The target was a Fido domain-containing protein from Actinomycetes: MTEYLDLEDLLFLANELGCPAVRDVGLLDAAANRPRSTVFGSDAYPSIHVKAAALLESVVRNHPLIDGNKRLGWMSVVVFYGLNGYDVDAPDDDAYDLIIAVTAGAAGVDEISARFEAWCPKRS

The starting design was a 68-residue minibinder: MKDIKERFKNFYKKLKKAAEEAEKEQGTIPPAYQAYNIIYGGPIGNEELDEEMKELIDDLIEAIKKRR

The two are predicted to dock like this:
Amino acid sequence: MTEYLDLEDLLFLANELGCPAVRDVGLLDAAANRPRSTVFGSDAYPSIHVKAAALLESVVRNHPLIDGNKRLGWMSVVVFYGLNGYDVDAPDDDAYDLIIAVTAGAAGVDEISARFEAWCPKRS
Amino acid sequence: MKDIKERFKNFYKKLKKAAEEAEKEQGTIPPAYQAYNIIYGGPIGNEELDEEMKELIDDLIEAIKKRR
Repeated sequence: MTEYLDLEDLLFLANELGCPAVRDVGLLDAAANRPRSTVFGSDAYPSIHVKAAALLESVVRNHPLIDGNKRLGWMSVVVFYGLNGYDVDAPDDDAYDLIIAVTAGAAGVDEISARFEAWCPKRS
Repeated sequence: MKDIKERFKNFYKKLKKAAEEAEKEQGTIPPAYQAYNIIYGGPIGNEELDEEMKELIDDLIEAIKKRR
């Protein structure tokens, strides 16, 4: 069963990362809930990697914080994977370029999840 | 040790100092240091900083688990 981050978890992470100022709590709550979304009783984001991609995209592109959305977006993904027994092993330059592309609207959930599938193996 | 928030604050100060020292020696800030201020994807080649970030991430995960 997938372990999800809820609104309180994202608020906690934002505070711990030094970016506690929220611009729109509704957008933050929506970001927290997007990975568990269903369509006609089925997961909208079936794999762990596409769930993580939806989380990243929502935080980075929808800008729920005043500042630190990239930091929260990435670190929430790292924590999400860790809770679910996955490692994150991405080259920093490639991960950074992905975050920049997501911010600019050049990368969506499909491209993000493909990268995560390569970077984030299940822990042995 | 200090709380996780204070440890992240101190970590980013150390990272900035290390980046400034690398700039003095190399003439530029290595890209990995700049990226690390936002994200952690793997080692940047500074063993102390790489290990500290891993510990901070592990402690964040454990803190979330305890709140549940």

The site was mostly helical, with a hydrophobic patch formed by target F12, L13, L17, M75, V78, V79 and L83. Target E3, E8, D9 and E16 made an acidic rim, while K70, R71 and W74 led toward a second patch around Y96. The binder laid helix 3 along the hydrophobic patch, helix 1 against target E16 and L17, and helix 2 and its following loop over target W74 and Y96. All structures and binding changes here were computed, not measured.

Each round started from the best design so far, the parent. The first made K54E, at a helix 3 lysine with no stable contact to the target. Predicted affinity was essentially unchanged. The glutamate found no partner either, which probably explains why the charge reversal was tolerated. It was not kept.

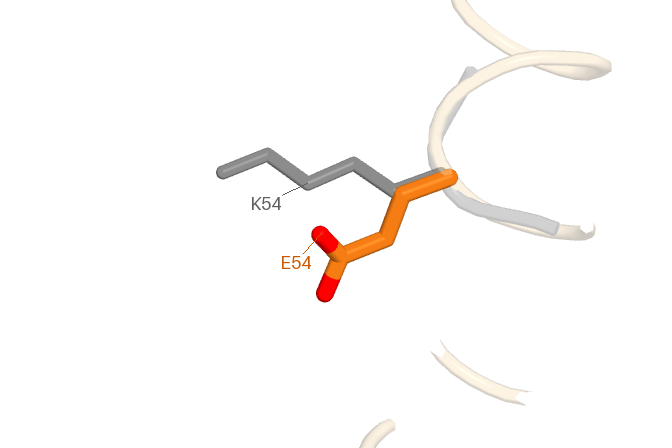
Binder K54E, with the old side chain gray and the new one orange; target residues, blue in close-ups, are too distant to appear. Here and below, any dashes link polar atoms that lie close in one sampled model; the description keeps to bonds found in a majority of the models.

Round 2 combined N37F, I39M and I61Y. In helix 2, N37 had hydrogen-bonded to target R71, and I39 had nestled among target W74, A95, Y96 and I99; in helix 3, I61 had met target V79 and G82. Predicted affinity decreased. F37 only grazed R71, M39 traded A95 for target K70, and Y61 traded V79 for target L83. The binder loop also lost backbone hydrogen bonds to target W74 and A90, suggesting that the new side chains unsettled it.

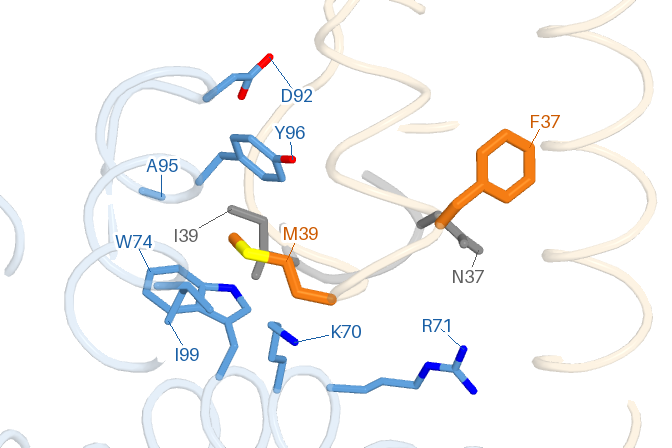
Binder I39M and N37F near target K70, R71, W74 and Y96.

Round 3 made A35V, I57L and I61R, where A35 had touched target Y96, I57 target M75 and V78, and I61 target V79 and G82. The predicted effect was negative. All three replacements kept those partners, so the contacts offered little explanation, though an arginine beside hydrophobic surface may have been costly.

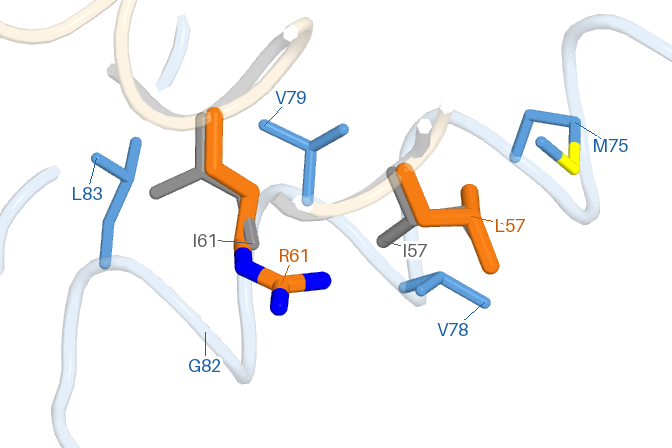
Binder I61R and I57L with target M75, V78, V79 and G82.

G41Y, I64R and K65M followed in round 4. The backbone of loop residue G41 had hydrogen-bonded to target A90 and D92, I64 had sat among target D9, F12, L13 and L83, and K65 had leaned on L83. Predicted affinity fell sharply, and the binder could not be placed reliably. A charge in the hydrophobic patch or a ring in the close-fitting loop could have been responsible.

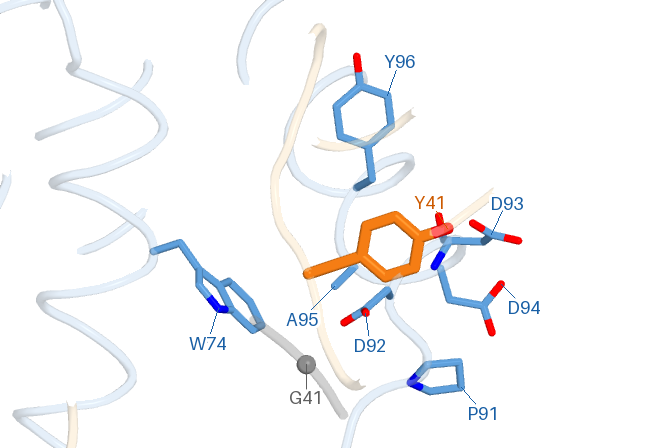
Binder G41Y, overlaid on the parent's pose, with target W74, P91, D92 and A95.

Round 5 tried I4N, I64K and R68I. I4 had rested on target E16 and I64 on the hydrophobic patch, while the terminal R68 had formed salt bridges with target E3 and D9 and a hydrogen bond to the target Y4 backbone. The set was predicted to diminish binding greatly, again without a trustworthy binding mode. A cation at binder position 64 was the common suspect, although removing R68 could also have mattered.

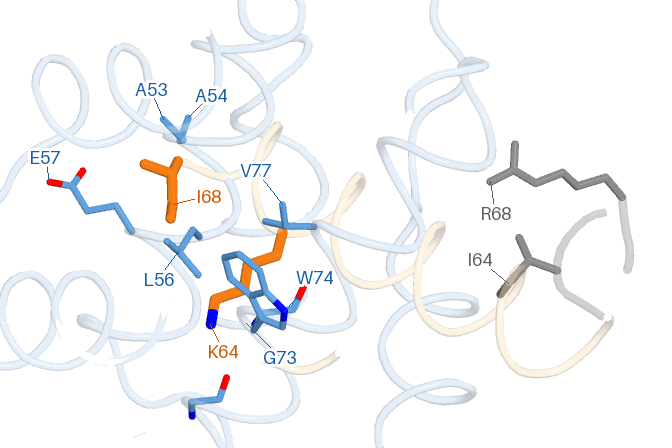
Binder I64K and R68I, overlaid on the parent's pose, with target residues including E57, K70 and W74.

Round 6 made K65R alone, at the helix 3 lysine lying against target L83. The predicted effect was neutral, and the starting design remained the parent. The arginine kept L83 and hydrogen-bonded to the target G82 backbone, but such a bond competes with water and probably added little.

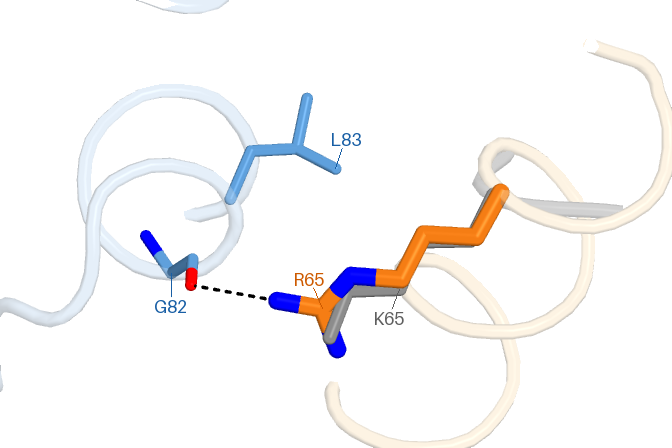
Binder K65R beside target G82 and L83.

Round 7 brought Y12R, N37L and I64V. Y12 in helix 1 had packed against target R71, N37 had hydrogen-bonded to it, and I64 had contacted target D9, F12, L13 and L83. Predicted affinity increased, and this became the parent. V64 now touched only hydrophobic residues, target F12, V79 and L83, perhaps a cleaner fit. Binder I39 gained target K70, and binder Y40 gained target L17 and R71, though the loop lost some backbone hydrogen bonding. L37 had no lasting contact and R12 put a like charge near R71, so the gain was hard to assign.

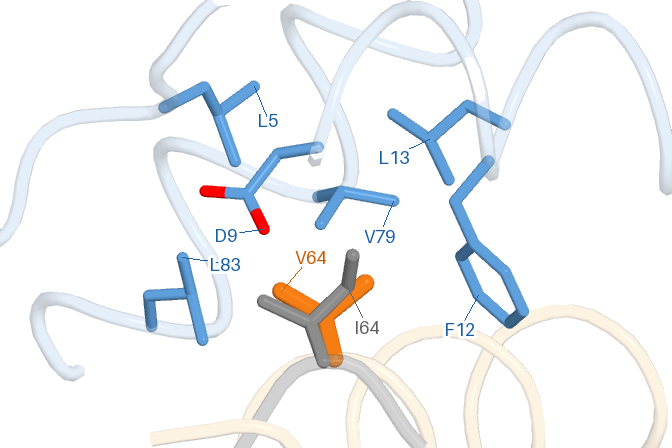
Binder I64V among target D9, F12, L13, V79 and L83.

In round 8, I4V, I57V and K65M altered the residues touching target E16, the M75 and V78 pair, and L83, respectively. Predicted affinity was lower than the new parent's. M65 still reached L83, but both valines only brushed their partners. Lost packing from the shorter side chains was the likeliest cause, apparently not offset by new polar contacts elsewhere.

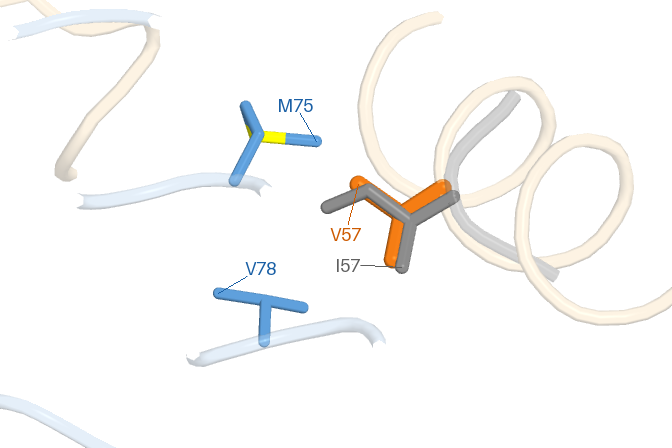
Binder I57V opposite target M75 and V78.

Round 9 made F8I, R67E and R68K. F8 had contacted target L17; R67 had paired with target E8 and D9 while lying across F12; and R68 had held target D9 and the Y4 backbone. The predicted effect was strongly negative. I8 and K68 preserved their contacts, whereas E67 lost the arginine's and sat near E8. Repulsion at the acidic rim seemed the best explanation.

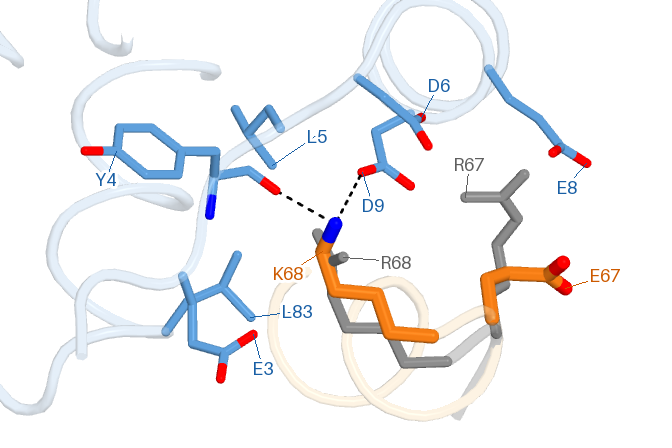
Binder R68K and R67E with target E3, Y4, E8 and D9.

Round 10 combined I4V, K5E and V64R. I4 and K5 had both lain against target E16, K5 adding a backbone hydrogen bond, and V64 had touched target F12, V79 and L83. Predicted affinity decreased steeply, leaving no dependable arrangement to inspect. Position 64 was again charged, and a glutamate near E16 may have added repulsion.

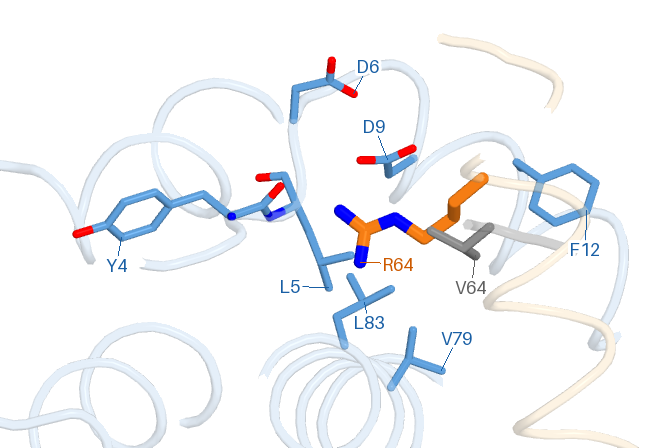
Binder V64R, overlaid on the parent's pose, with target D9, F12, V79 and L83.

The sole mutation in round 11 was L60H, at a helix 3 leucine seated among target L13, E16 and V79. Predicted affinity was far lower, and the binder's placement became uncertain. Here one residue accounted for the loss, presumably because a flat, polar imidazole could not replace leucine against aliphatic side chains.

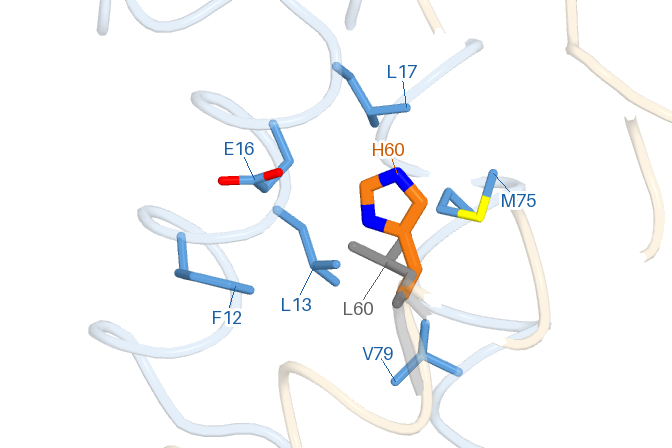
Binder L60H with target L13, E16, M75 and V79.

Round 12 introduced I4R, G41W and I57Y. I4 had touched target E16, G41 had just skimmed target W74, and I57 had covered target M75 and V78. Together they were predicted to diminish binding severely. Yet R4 formed a salt bridge with E16, W41 contacted target W74, P91, D92 and A95, and Y57 kept its partners. The contacts did not explain the loss; strain from fitting the large rings was one possibility.

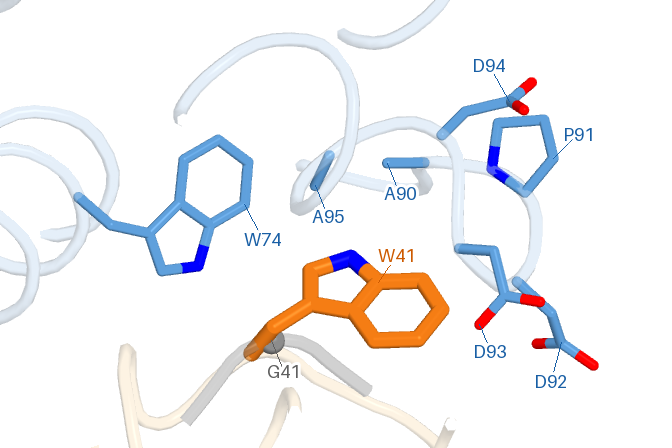
Binder G41W beside target W74, P91, D92 and A95.

Round 13 made K65I, at the lysine resting on target L83. Predicted affinity hardly moved, and the parent stayed. Isoleucine touched L83 just as lysine and arginine had, suggesting that charge mattered little at this position.

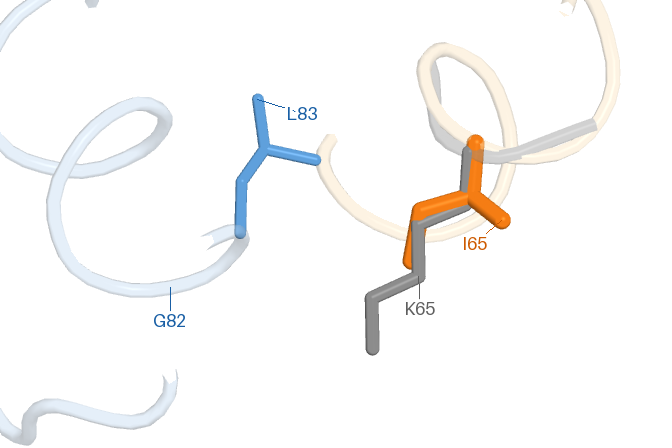
Binder K65I next to target G82 and L83.

Round 14 made P31K and Q34I in helix 2 and G41A in the loop. P31 had scarcely reached target D93, Q34 had no consistent partner, and G41 had been at the edge of contact with target W74. The trio was predicted to boost binding greatly and was carried forward. K31 lay against D93 and formed a salt bridge with target D97, I34 met target Y96, and A41 packed against W74. Each turned a nearly idle position into a chemically matched contact, though their shares could not be separated. A methyl at position 41 may have fitted where tyrosine and tryptophan were too large.

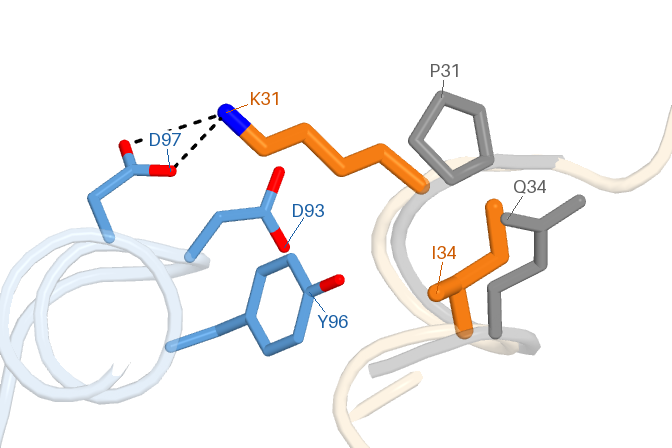
Binder P31K and Q34I with target D93, Y96 and D97.

Round 15 tried K31H, L60K and R68M. K31 had engaged target D93 and D97, L60 target L13, E16, M75 and V79, and R68 target Y4 and D9. Predicted affinity dropped far below the parent's, with no credible docking geometry. Given L60H, lysine in the hydrophobic patch was a strong suspect, but the mutations also removed salt-bridging residues.

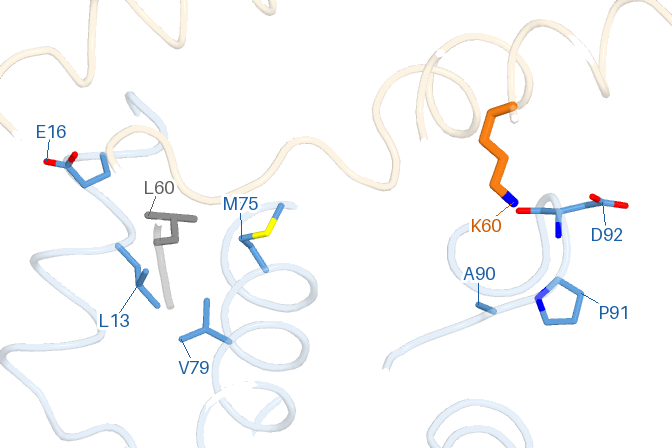
Binder L60K, overlaid on the parent's pose, with target L13, E16, M75 and V79.

Round 16 combined A32G, A63L and R67E. A32 had lightly touched target D93, A63 had met target F12, and R67 had spanned target E8, D9 and F12. The predicted effect was negative. G32 and L63 kept their contacts, but E67 disengaged from the target. As in round 9, the charge reversal probably contributed, and glycine may also have loosened helix 2.

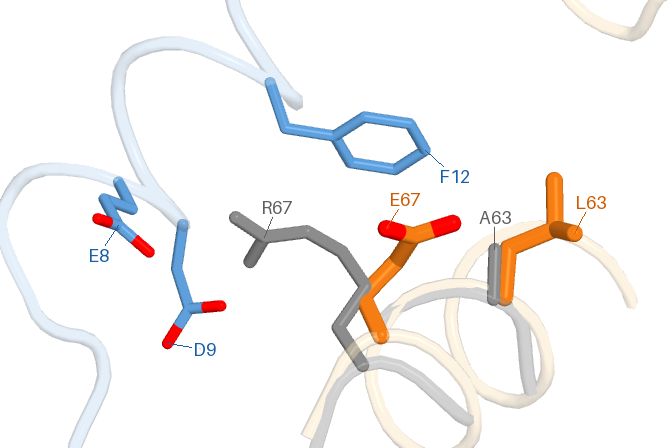
Binder R67E and A63L near target E8, D9 and F12.

Round 17 made Y40G, at a loop tyrosine that had packed against target L17, R71 and M75. Predicted affinity was higher, and the mutation was kept. G40 made only glancing contact with target R71, W74 and M75. Binder R12 now packed against R71, while binder I34, I39 and I57 lost target Y96, W74 and V78, respectively. These contacts did not account for the gain; glycine may have let the loop adopt a more relaxed backbone.

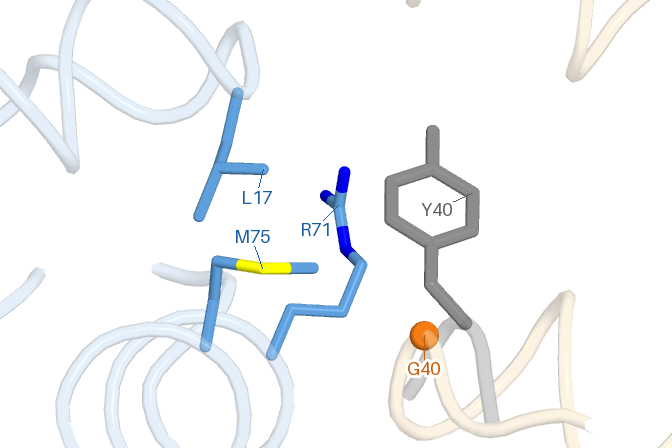
Binder Y40G with target L17, R71 and M75.

That variant was the best overall, carrying Y12R, P31K, Q34I, N37L, Y40G, G41A and I64V, with a confidently modelled interface and far higher predicted affinity than the start: MKDIKERFKNFRKKLKKAAEEAEKEQGTIPKAYIAYLIIGAGPIGNEELDEEMKELIDDLIEAVKKRR

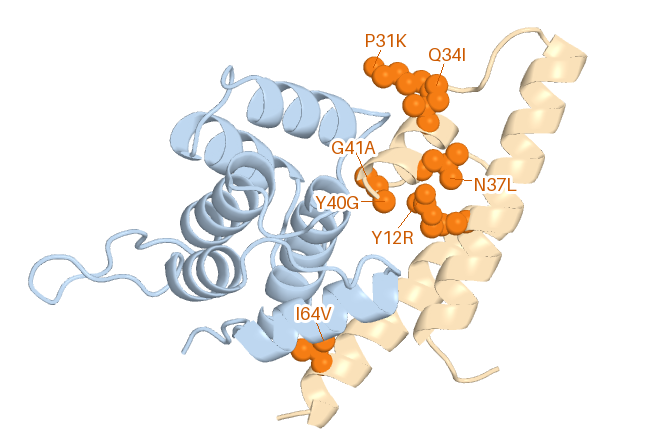
The final complex, with the target pale blue, the binder pale orange and side chains that differ from the start as orange spheres.

The predictions favored a binder whose helix 3 presented aliphatic side chains to the target's hydrophobic patch: leucine at 60, the best-isolated case, with valine at 64 and isoleucines at 57 and 61. They favored positive charges at the margins, with binder K31 by target D97 and binder R68 by target D9. Arginine also seemed preferable at 67, although in the final model it only touched target F12. Binder I4, K5 and F8 covered target E16 and L17, and binder A35, I38 and I39 covered target Y96. The loop did best with small residues, glycine at 40 and alanine at 41, while positions 54 and 65 tolerated the single changes tried. The predictions argued against polar residues at 60 and, on evidence from combined mutations only, against cations at 64, glutamate at 67 and aromatic rings at 41.